# Holding a Proline-Rich Loop and a Strand Edge: A Binder for a DUF982 Protein

The target was a DUF982 domain-containing protein from Mesorhizobium, and its site posed a mixed chemical problem. One part was a greasy loop rich in proline and leucine. Beside it ran a strand whose backbone could pair with a strand from a binder, and beyond that lay a helix carrying acidic side chains, with an arginine nearby. A binder had to cover the greasy parts without leaving the charges unanswered. Everything said here about structure or binding was computed, and none of it was measured.

Target sequence: MTTDTFSEVVFVEDAPFGVRSVGSVMDAIEFLEEWPVERRGGLHMDASEKCCAAYDGRCPVEVARKAFASWARRIGIYACAPPSAPLLEDGDNTRIVKFADA

Starting binder sequence: SYHYSRRLYASPIEANGRTYWLYVLFDGNRAYAWIDIDGEYVAEDLGEVSPEEWLEAFLRARERLRRRLLAQ

Computed backbone of the complex, before any changes:
């Protein structure tokens, strides 16, 4: 699981909710698979292939992150990091739990 | 297959001439929401929320927390 974590979280618009945190290869695969089939293009295919390869250990996670971010920029959904965005790292969920319990 | 993921959303709320950020975490079947007010959090446990209910739960939590923010 920690081998799937992006070095930097990629934030994307996901209307009508708002900004969605894509912090891992698995998060990216989920988002890419939710994208409408008829609106997929070459960069969607490239990002999907690289994210699947990274999940399988066949390419670096950083390559997948860059491909996903490039796709998000091309289609206009790439977003800046929200202020104070919490970290969703595998080994340490205590910080989020503390805040959610308040 | 990937049955459990955590999904985090951030949404701006305009109040009192400022922008505050609402965060909503969907973690399995449970959801949590909070607003960061200069490092101090106002938070709510939303309980069990199925994926079909995510948008409704998000919007209701947003309005409740916005009202609490304005009541201060």
């Amino acid at each position: 699981m920690t081998t799937d974590t992006f070095s930097e979280v990629v934030f994307v618009e996901d209307a009508p909710f708002g900004v969605r945190s894509v912090g891992s290869v698995m998060d990216a695969i989920e988002f890419l698979e939710e994208w409408p089939v008829e609106r997929r293009g070459g960069l969607h295919m490239d990002a999907s292939e690289k994210c699947c390869a990274a999940y399988d250990g066949r390419c670096p996670v950083e390559v997948a992150r860059k491909a996903f971010a490039s796709w998000a920029r091309r289609i206009g959904i790439y977003a800046c990091a929200p202020p104070s965005a919490p970290l969703l790292e595998d080994g340490d969920n205590t910080r989020i739990v503390k805040f959610a319990d308040a | 297959s990937y049955h459990y993921s955590r999904r985090l959303y951030a949404s701006p709320i305009e109040a009192n001439g400022r922008t505050y950020w609402l965060y909503v975490l969907f973690d399995g079947n449970r959801a949590y929401a909070w607003i960061d007010i200069d490092g101090e959090y106002v938070a709510e446990d939303l309980g069990e929320v199925s994926p079909e209910e995510w948008l409704e739960a998000f919007l209701r939590a947003r309005e409740r927390l916005r009202r609490r923010l304005l009541a201060q």

The starting binder was a small protein with four strands and a long helix. In its first strand, the backbones of residues 8 and 10 were hydrogen bonded to those of target Ser21 and Val19. Between them, binder Tyr9 reached target Asp14, Phe17 and Arg20, while binder Arg7 formed salt bridges with target Glu30 and Glu34. Binder Trp21, Tyr23 and Trp34 lay along the proline-rich loop, and Phe26, Trp54, Leu55 and Phe58 gathered around target Phe17.

## Variant 1: Tyr41Val and Arg64Asn

The first variant carried two mutations. Tyr41, in the fourth strand, rested against target Phe99. Arg64, far along the helix, had no steady contact with the target.

On this prediction, the pair would make binding stronger, and both mutations were carried forward.

Neither new side chain held a lasting contact in the model, and the binder shifted its pose. The contacts therefore did not explain the gain, nor did they show which mutation mattered. Valine is at ease in strands, which may have helped.

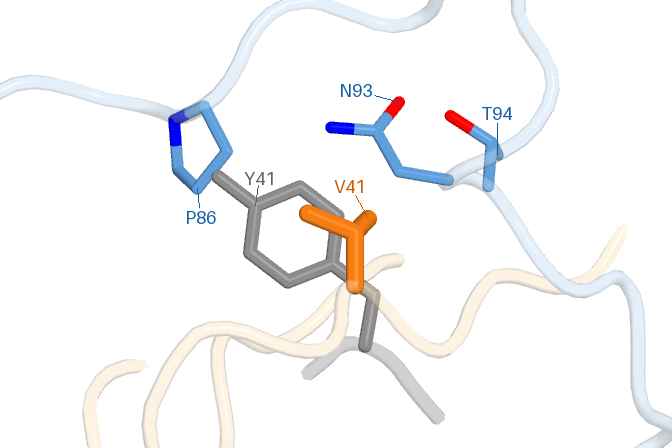
Tyr41Val, with the old side chain in gray, the new one in orange and target residues Pro86, Asn93 and Thr94 in blue; the old binder is laid onto the new pose. These views use one predicted model apiece and draw its polar contacts as dashes; the text goes by what most predictions agree on, which may be fewer bonds.

## Variant 2: Trp21Met and Glu44Ile

Trp21, in the second strand, covered target Pro82 and Pro83. Glu44, in the fourth, leaned on target Phe99.

Predicted affinity after this pair stood below that of the working design, which stayed as it was.

Met21 still met Pro83 but no longer Pro82, and Ile44 had no steady partner. A likely reason is that methionine offered the prolines less surface than the broad indole of tryptophan, though the two mutations were not separated.

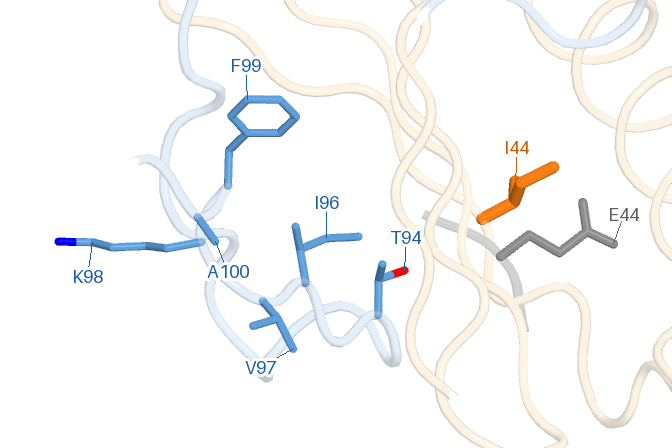
Glu44Ile in the fourth strand, with target residues Thr94, Ile96, Val97, Lys98, Phe99 and Ala100.

## Variant 3: Phe58Trp

This was a single mutation in the helix, where Phe58 packed against target Phe17.

Should Phe58Trp be adopted, the target would be expected to be held more weakly. Phe58 was kept.

Trp58 still packed on Phe17 and even added a hydrogen bond to its backbone, while the whole pose shifted. The larger ring may have been a poor fit for the space that phenylalanine filled, at a cost the extra bond did not repay.

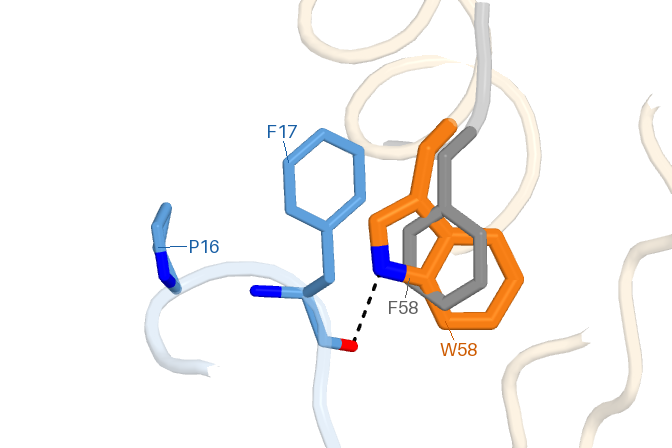
Phe58Trp in the helix, with target residues Pro16 and Phe17.

## Variant 4: Leu8Glu

Leu8 sat in the first strand, its backbone paired with that of target Ser21 and its side chain lying against the same residue.

For binding to the target, Leu8Glu was predicted to be beneficial, and Glu8 joined the working design.

The backbone pairing survived, but the side chain no longer packed on Ser21. A plausible reading is that a greasy leucine gained little beside a small polar serine, whereas a charged glutamate was content to remain in water.

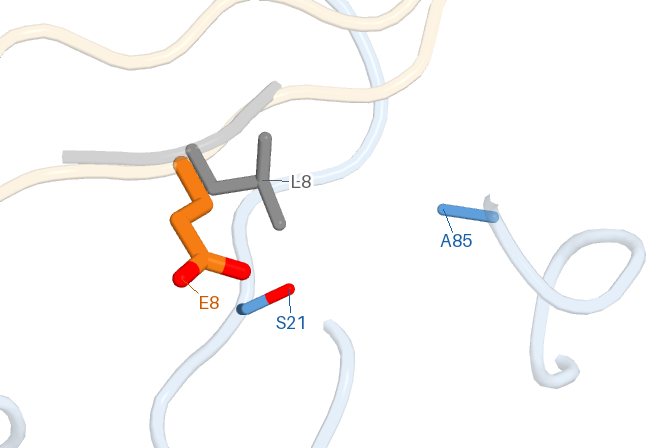
Leu8Glu in the first strand, with target residues Ser21 and Ala85.

## Variant 5: Val42Ile, Trp54Arg and Leu59Arg

Three mutations came together. Val42, in the fourth strand, touched target Val97. Trp54, in the helix, packed on target Phe17, and Leu59, further along the helix, had no steady contact.

In the modelled complex with the target, this variant bound more favorably than the working design, and all three mutations were carried forward.

Arg54 kept the packing on Phe17, and Arg59 came just within reach of target Pro16. Ile42 lost its contact, and so did nearby residues: Tyr32 with target Leu88, Ala43 with the backbone of Val97, and Glu44 with Lys98. The prediction thus improved while contacts were lost, which the contacts cannot explain. One possibility is that arginine, with its long carbon chain and charged end, suited a helix face partly open to water.

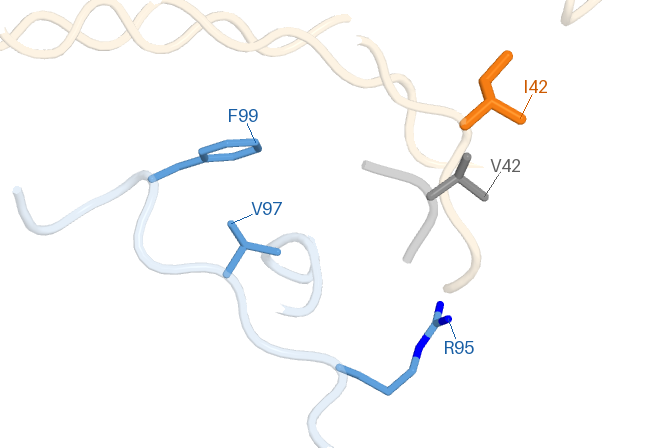
Val42Ile in the fourth strand, with target residues Arg95, Val97 and Phe99.

## Variant 6: Leu55Glu and Phe58Tyr

Both mutations fell in the helix. Leu55 packed on target Pro16 and Phe17, and Phe58 on Phe17.

Once the pair was introduced, the binder was predicted to become neither a tighter nor a weaker binder, to within a small margin. The working design kept Leu55 and Phe58.

Glu55 held the same two neighbors, Tyr58 reached Pro16 as well as Phe17, and binder Tyr23 gained contact with target Pro86. Tyrosine kept the aromatic ring, which may be why it was tolerated, but the pair could also have hidden two opposing effects.

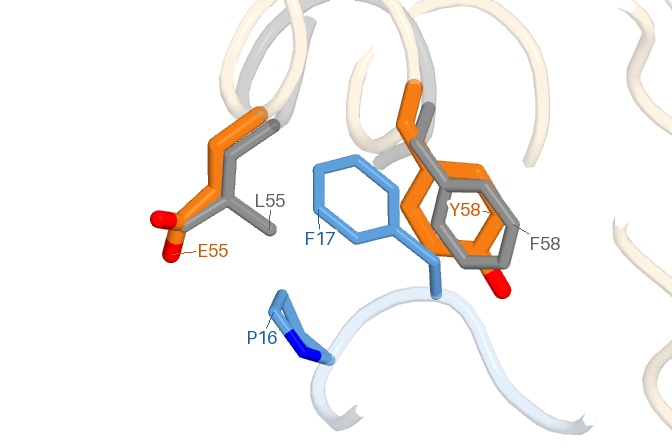
Leu55Glu and Phe58Tyr in the helix, with target residues Pro16 and Phe17.

## Variant 7: Glu8Trp and Leu55Trp

Glu8, now part of the working design, met the target only through its backbone pairing with Ser21. Leu55 still covered target Pro16 and Phe17.

On this prediction, the two tryptophans would make binding weaker, so neither was kept.

Trp8 spread over target Phe11, Ser21, Pro82, Ala85 and Leu88 and added hydrogen bonding to Ser21. Trp55 kept Leu55's neighbors. More contact, then, came with a worse prediction. Perhaps the bulk forced the pose to shift at a cost, since binder Tyr23 left Ala85 for Ser84 and Asp36 left Pro86.

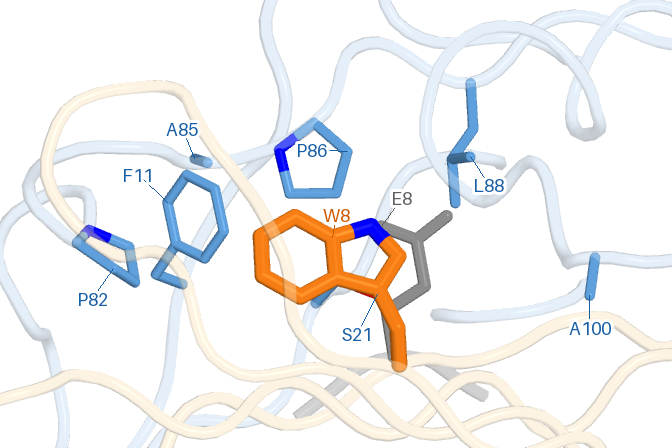
Glu8Trp in the first strand, with target residues Phe11, Ser21, Pro82, Ala85, Pro86, Leu88 and Ala100.

## Variant 8: Ala10Ile, Trp34Leu and Phe58Tyr

Ala10, in the first strand, paired its backbone with that of target Val19 and touched Pro82. Trp34, in the third strand, packed on target Leu87 and Leu88, and Phe58 on Phe17.

Predicted affinity after these three mutations stood far below that of the working design, which was left unchanged.

Ile10 kept its pairing and spread onto target Phe11. Leu34 met Pro86 and Leu88 but lost Leu87, and Tyr58 stayed on Phe17. A smaller side chain at 34 may have covered the loop less well, but three mutations at once left the blame undivided.

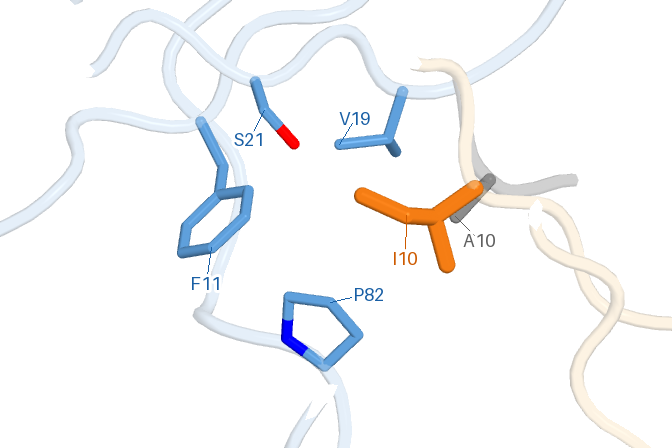
Ala10Ile in the first strand, with target residues Phe11, Val19, Ser21 and Pro82.

## Variant 9: Arg7Glu, Ala43Arg and Leu55Met

Arg7, in the first strand, formed salt bridges with target Glu30 and Glu34 while lying against Arg20, a like charge. Ala43, in the fourth strand, had no steady contact, and Leu55 covered Pro16 and Phe17.

Should this trio be adopted, the target would be expected to be held much more weakly. Nothing was carried forward.

Glu7 turned to target Arg20 for a salt bridge but now sat near Glu34, acid beside acid. Arg43 gained contacts with Leu88 and Ile96 and backbone pairing with Arg95 and Val97, while Met55 kept its neighbors. The reversed charge, facing a helix rich in acids, is a likely contributor, though not an isolated one.

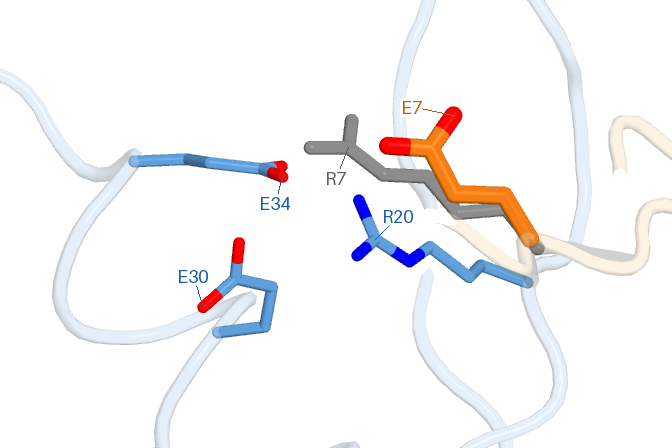
Arg7Glu in the first strand, with target residues Arg20, Glu30 and Glu34.

## Variant 10: Tyr9Gln

Here a single mutation replaced Tyr9 in the first strand, which hydrogen bonded to target Asp14 and packed on Asp14, Phe17 and Arg20.

For binding to the target, Tyr9Gln was predicted to be strongly detrimental, and Tyr9 stayed.

Gln9 kept the hydrogen bond to Asp14 and still touched Phe17 and Arg20, but it no longer packed on Asp14. The hydrogen bond alone was evidently not enough in the model. The missing aromatic ring probably accounts for much of the loss.

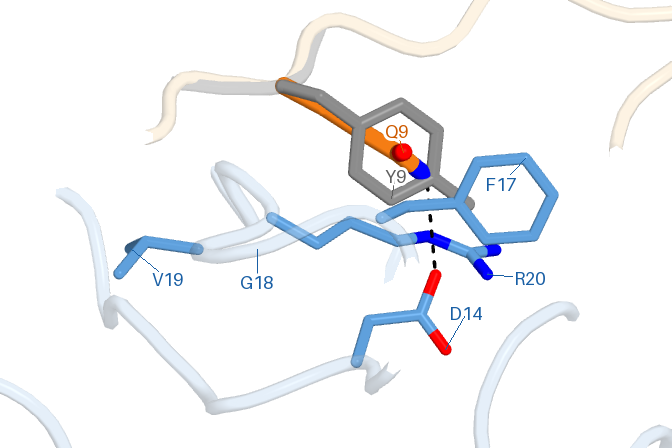
Tyr9Gln in the first strand, with target residues Asp14, Phe17, Gly18, Val19 and Arg20.

## Variant 11: Ser11Arg

Ser11, at the far end of the first strand's contacts, only grazed target Phe17.

In the modelled complex with the target, the Ser11Arg variant bound less favorably than the working design, so Ser11 remained.

Arg11 hydrogen bonded to the backbone of target Pro16 and Phe17, and the pose moved. On contacts alone this looked like a gain, so they do not explain the result. Holding a long, flexible side chain in place may have cost more than the new bonds returned.

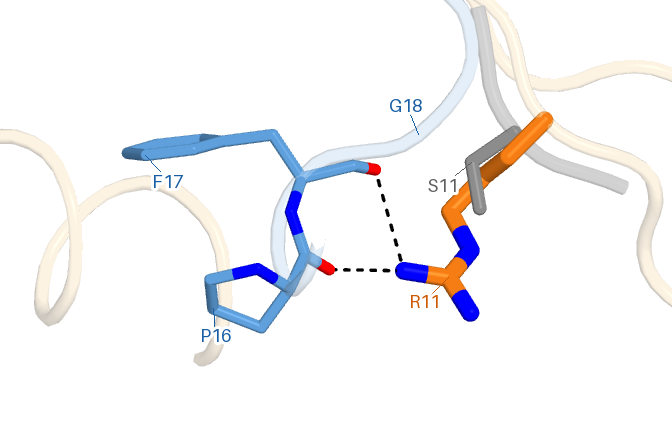
Ser11Arg in the first strand, with target residues Pro16, Phe17 and Gly18.

## Variant 12: Arg7Tyr, Tyr32Ser and Arg54Ile

Arg7 still bridged to target Glu30 and Glu34. Tyr32, in the third strand, had no steady contact, and Arg54 packed on Phe17 from the helix.

Once these three were introduced, the binder was predicted to become a much weaker binder. The working design stood.

Tyr7 left the acids altogether for target Phe11, Ser21 and Ala85. Ser32 touched nothing steadily, and Ile54 stayed on Phe17, but binder Phe26 lost its hold there. Leaving two acids without their positive partner may well have hurt, although the mutations were not tested apart.

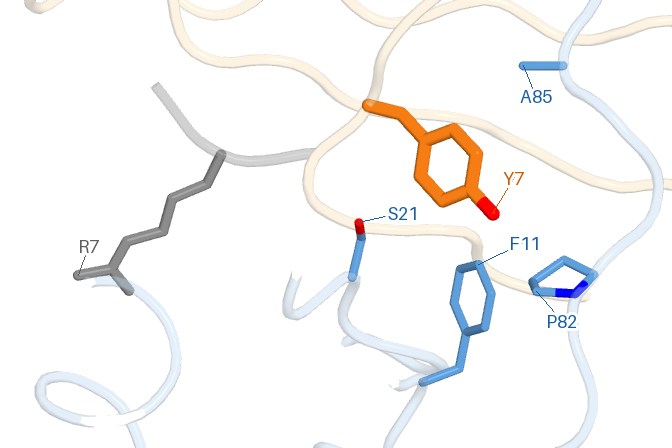
Arg7Tyr in the first strand, with target residues Phe11, Ser21, Pro82 and Ala85; the old binder is laid onto the new pose.

## Variant 13: Tyr23Met, Leu25Phe and Tyr32Phe

Tyr23, in the second strand, hydrogen bonded to the backbone of target Pro83 and packed on Ala85. Leu25, in the same strand, and Tyr32, in the third, had no steady contacts.

On this prediction, the trio would make binding much weaker, and none of it was retained.

Met23 still touched Ala85 but could not replace the hydrogen bond, having no hydroxyl. Phe25 found no partner, while Phe32 packed on target Leu88 and Ile96. The lost bond is a reasonable suspect, with the other two mutations still in the frame.

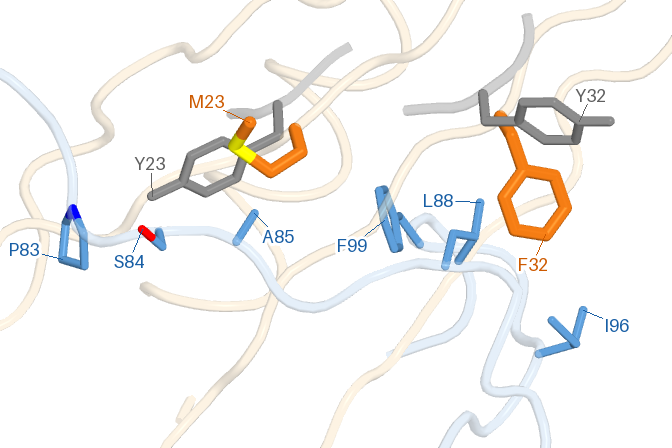
Tyr23Met and Tyr32Phe, with target residues Pro83, Ser84, Ala85, Leu88, Ile96 and Phe99.

## Variant 14: Ser5Gln, Arg7Val and Phe26Trp

Ser5, in the loop before the first strand, brushed target Glu30. Arg7 made its salt bridges with Glu30 and Glu34, and Phe26, in the second strand, packed on Phe17.

Predicted affinity after this trio stood far below that of the working design, which again carried on unaltered.

The model did not settle on a trustworthy placement for this variant, so its new contacts cannot be read. Valine carries no charge to offer the two acids, which may be part of the reason.

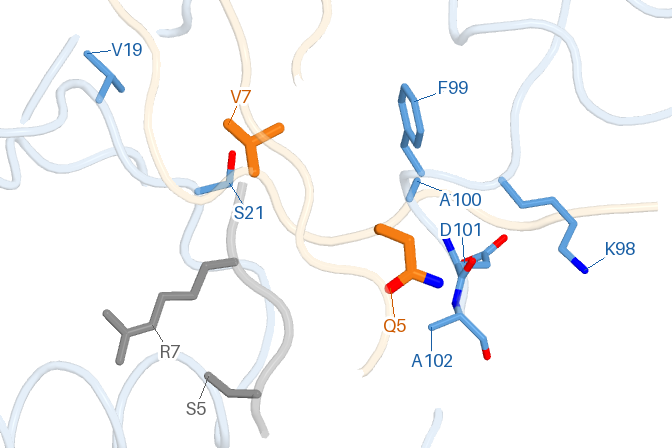
Arg7Val and Ser5Gln, laid onto the earlier design's pose, with target residues Val19, Ser21, Lys98, Phe99, Ala100, Asp101 and Ala102.

## Variant 15: Ala10Ile

Ala10Ile returned, this time alone. Ala10 still paired with target Val19 through its backbone and touched Pro82.

Should Ala10Ile be adopted, the target would be expected to be held much more weakly. Ala10 was kept.

Ile10 again reached Phe11 and preserved the backbone pairing. Elsewhere, however, binder Arg7 lost its salt bridge with Glu30, and Tyr23 lost both its hydrogen bond to Pro83 and its packing on Ala85. The larger side chain probably crowded a tight spot and disturbed its neighbors. This mutation alone was enough for a large predicted loss.

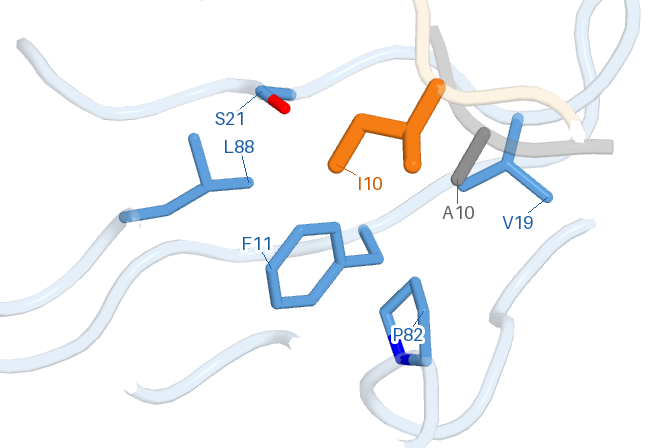
Ala10Ile on its own, with target residues Phe11, Val19, Ser21, Pro82 and Leu88.

## Variant 16: Arg6Tyr and Tyr9Leu

Arg6, in the first strand, lay at the fringe of target Asp27. Tyr9 held Asp14 by a hydrogen bond and packed on Asp14, Phe17 and Arg20.

For binding to the target, this pair was predicted to be strongly detrimental, and the working design did not change.

Tyr6 stayed at the fringe of Asp27. Leu9 kept Phe17 and Arg20 but lost Asp14 entirely. Leucine has neither a ring nor a polar group, a likely handicap here, though Arg6Tyr may have contributed.

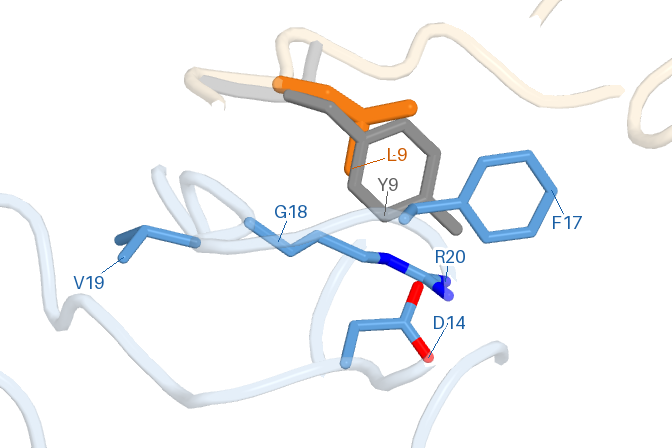
Tyr9Leu in the first strand, with target residues Asp14, Phe17, Gly18, Val19 and Arg20.

## The design that remained

The overall best was the working design reached with variant 5. It carried Leu8Glu, Tyr41Val, Val42Ile, Trp54Arg, Leu59Arg and Arg64Asn, and was predicted to bind far better than the starting binder.

Final binder sequence: SYHYSRREYASPIEANGRTYWLYVLFDGNRAYAWIDIDGEVIAEDLGEVSPEERLEAFRRARENLRRRLLAQ

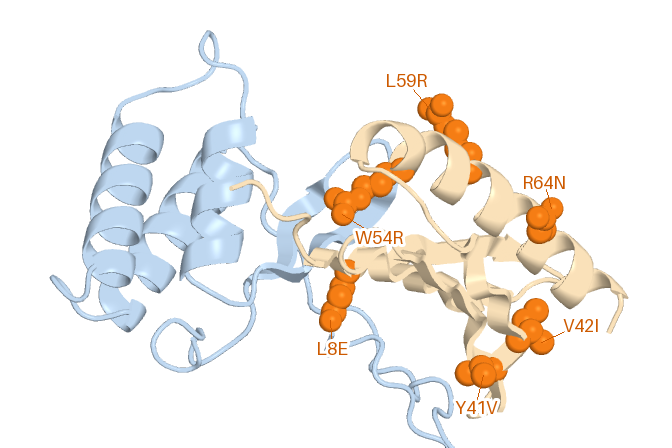
The whole final complex, with the target in pale blue, the binder in pale orange and the side chains that differ from the start as orange spheres.

## What this target wants from a binder

The predictions favored a first strand that paired with target Val19 and Ser21 and gave each position a distinct job. Position 9 wanted tyrosine: glutamine alone brought a large loss, and leucine did too in company. Position 10 wanted something as small as alanine, since isoleucine failed even by itself. Position 7 favored arginine, facing Glu30 and Glu34; glutamate, tyrosine and valine all accompanied large losses, but never alone. At position 8, glutamate beat leucine outright, while tryptophan did worse in a pair.

Along the proline-rich loop, the predictions favored keeping the broad aromatic residues Trp21, Tyr23 and Trp34, although each was replaced only alongside other mutations. Around target Phe17, phenylalanine at 58 was better than tryptophan, and tyrosine there may be tolerable. Position 55 remained unsettled, because every change to it came with another. Arginine at 54 arrived in a favorable trio and kept its packing on Phe17.

What to avoid, on these predictions, is bulk at position 10, the loss of positive charge at position 7, and the assumption that more contacts mean tighter binding. Trp8, Trp58 and Arg11 all gained contacts in variants that were predicted to bind worse.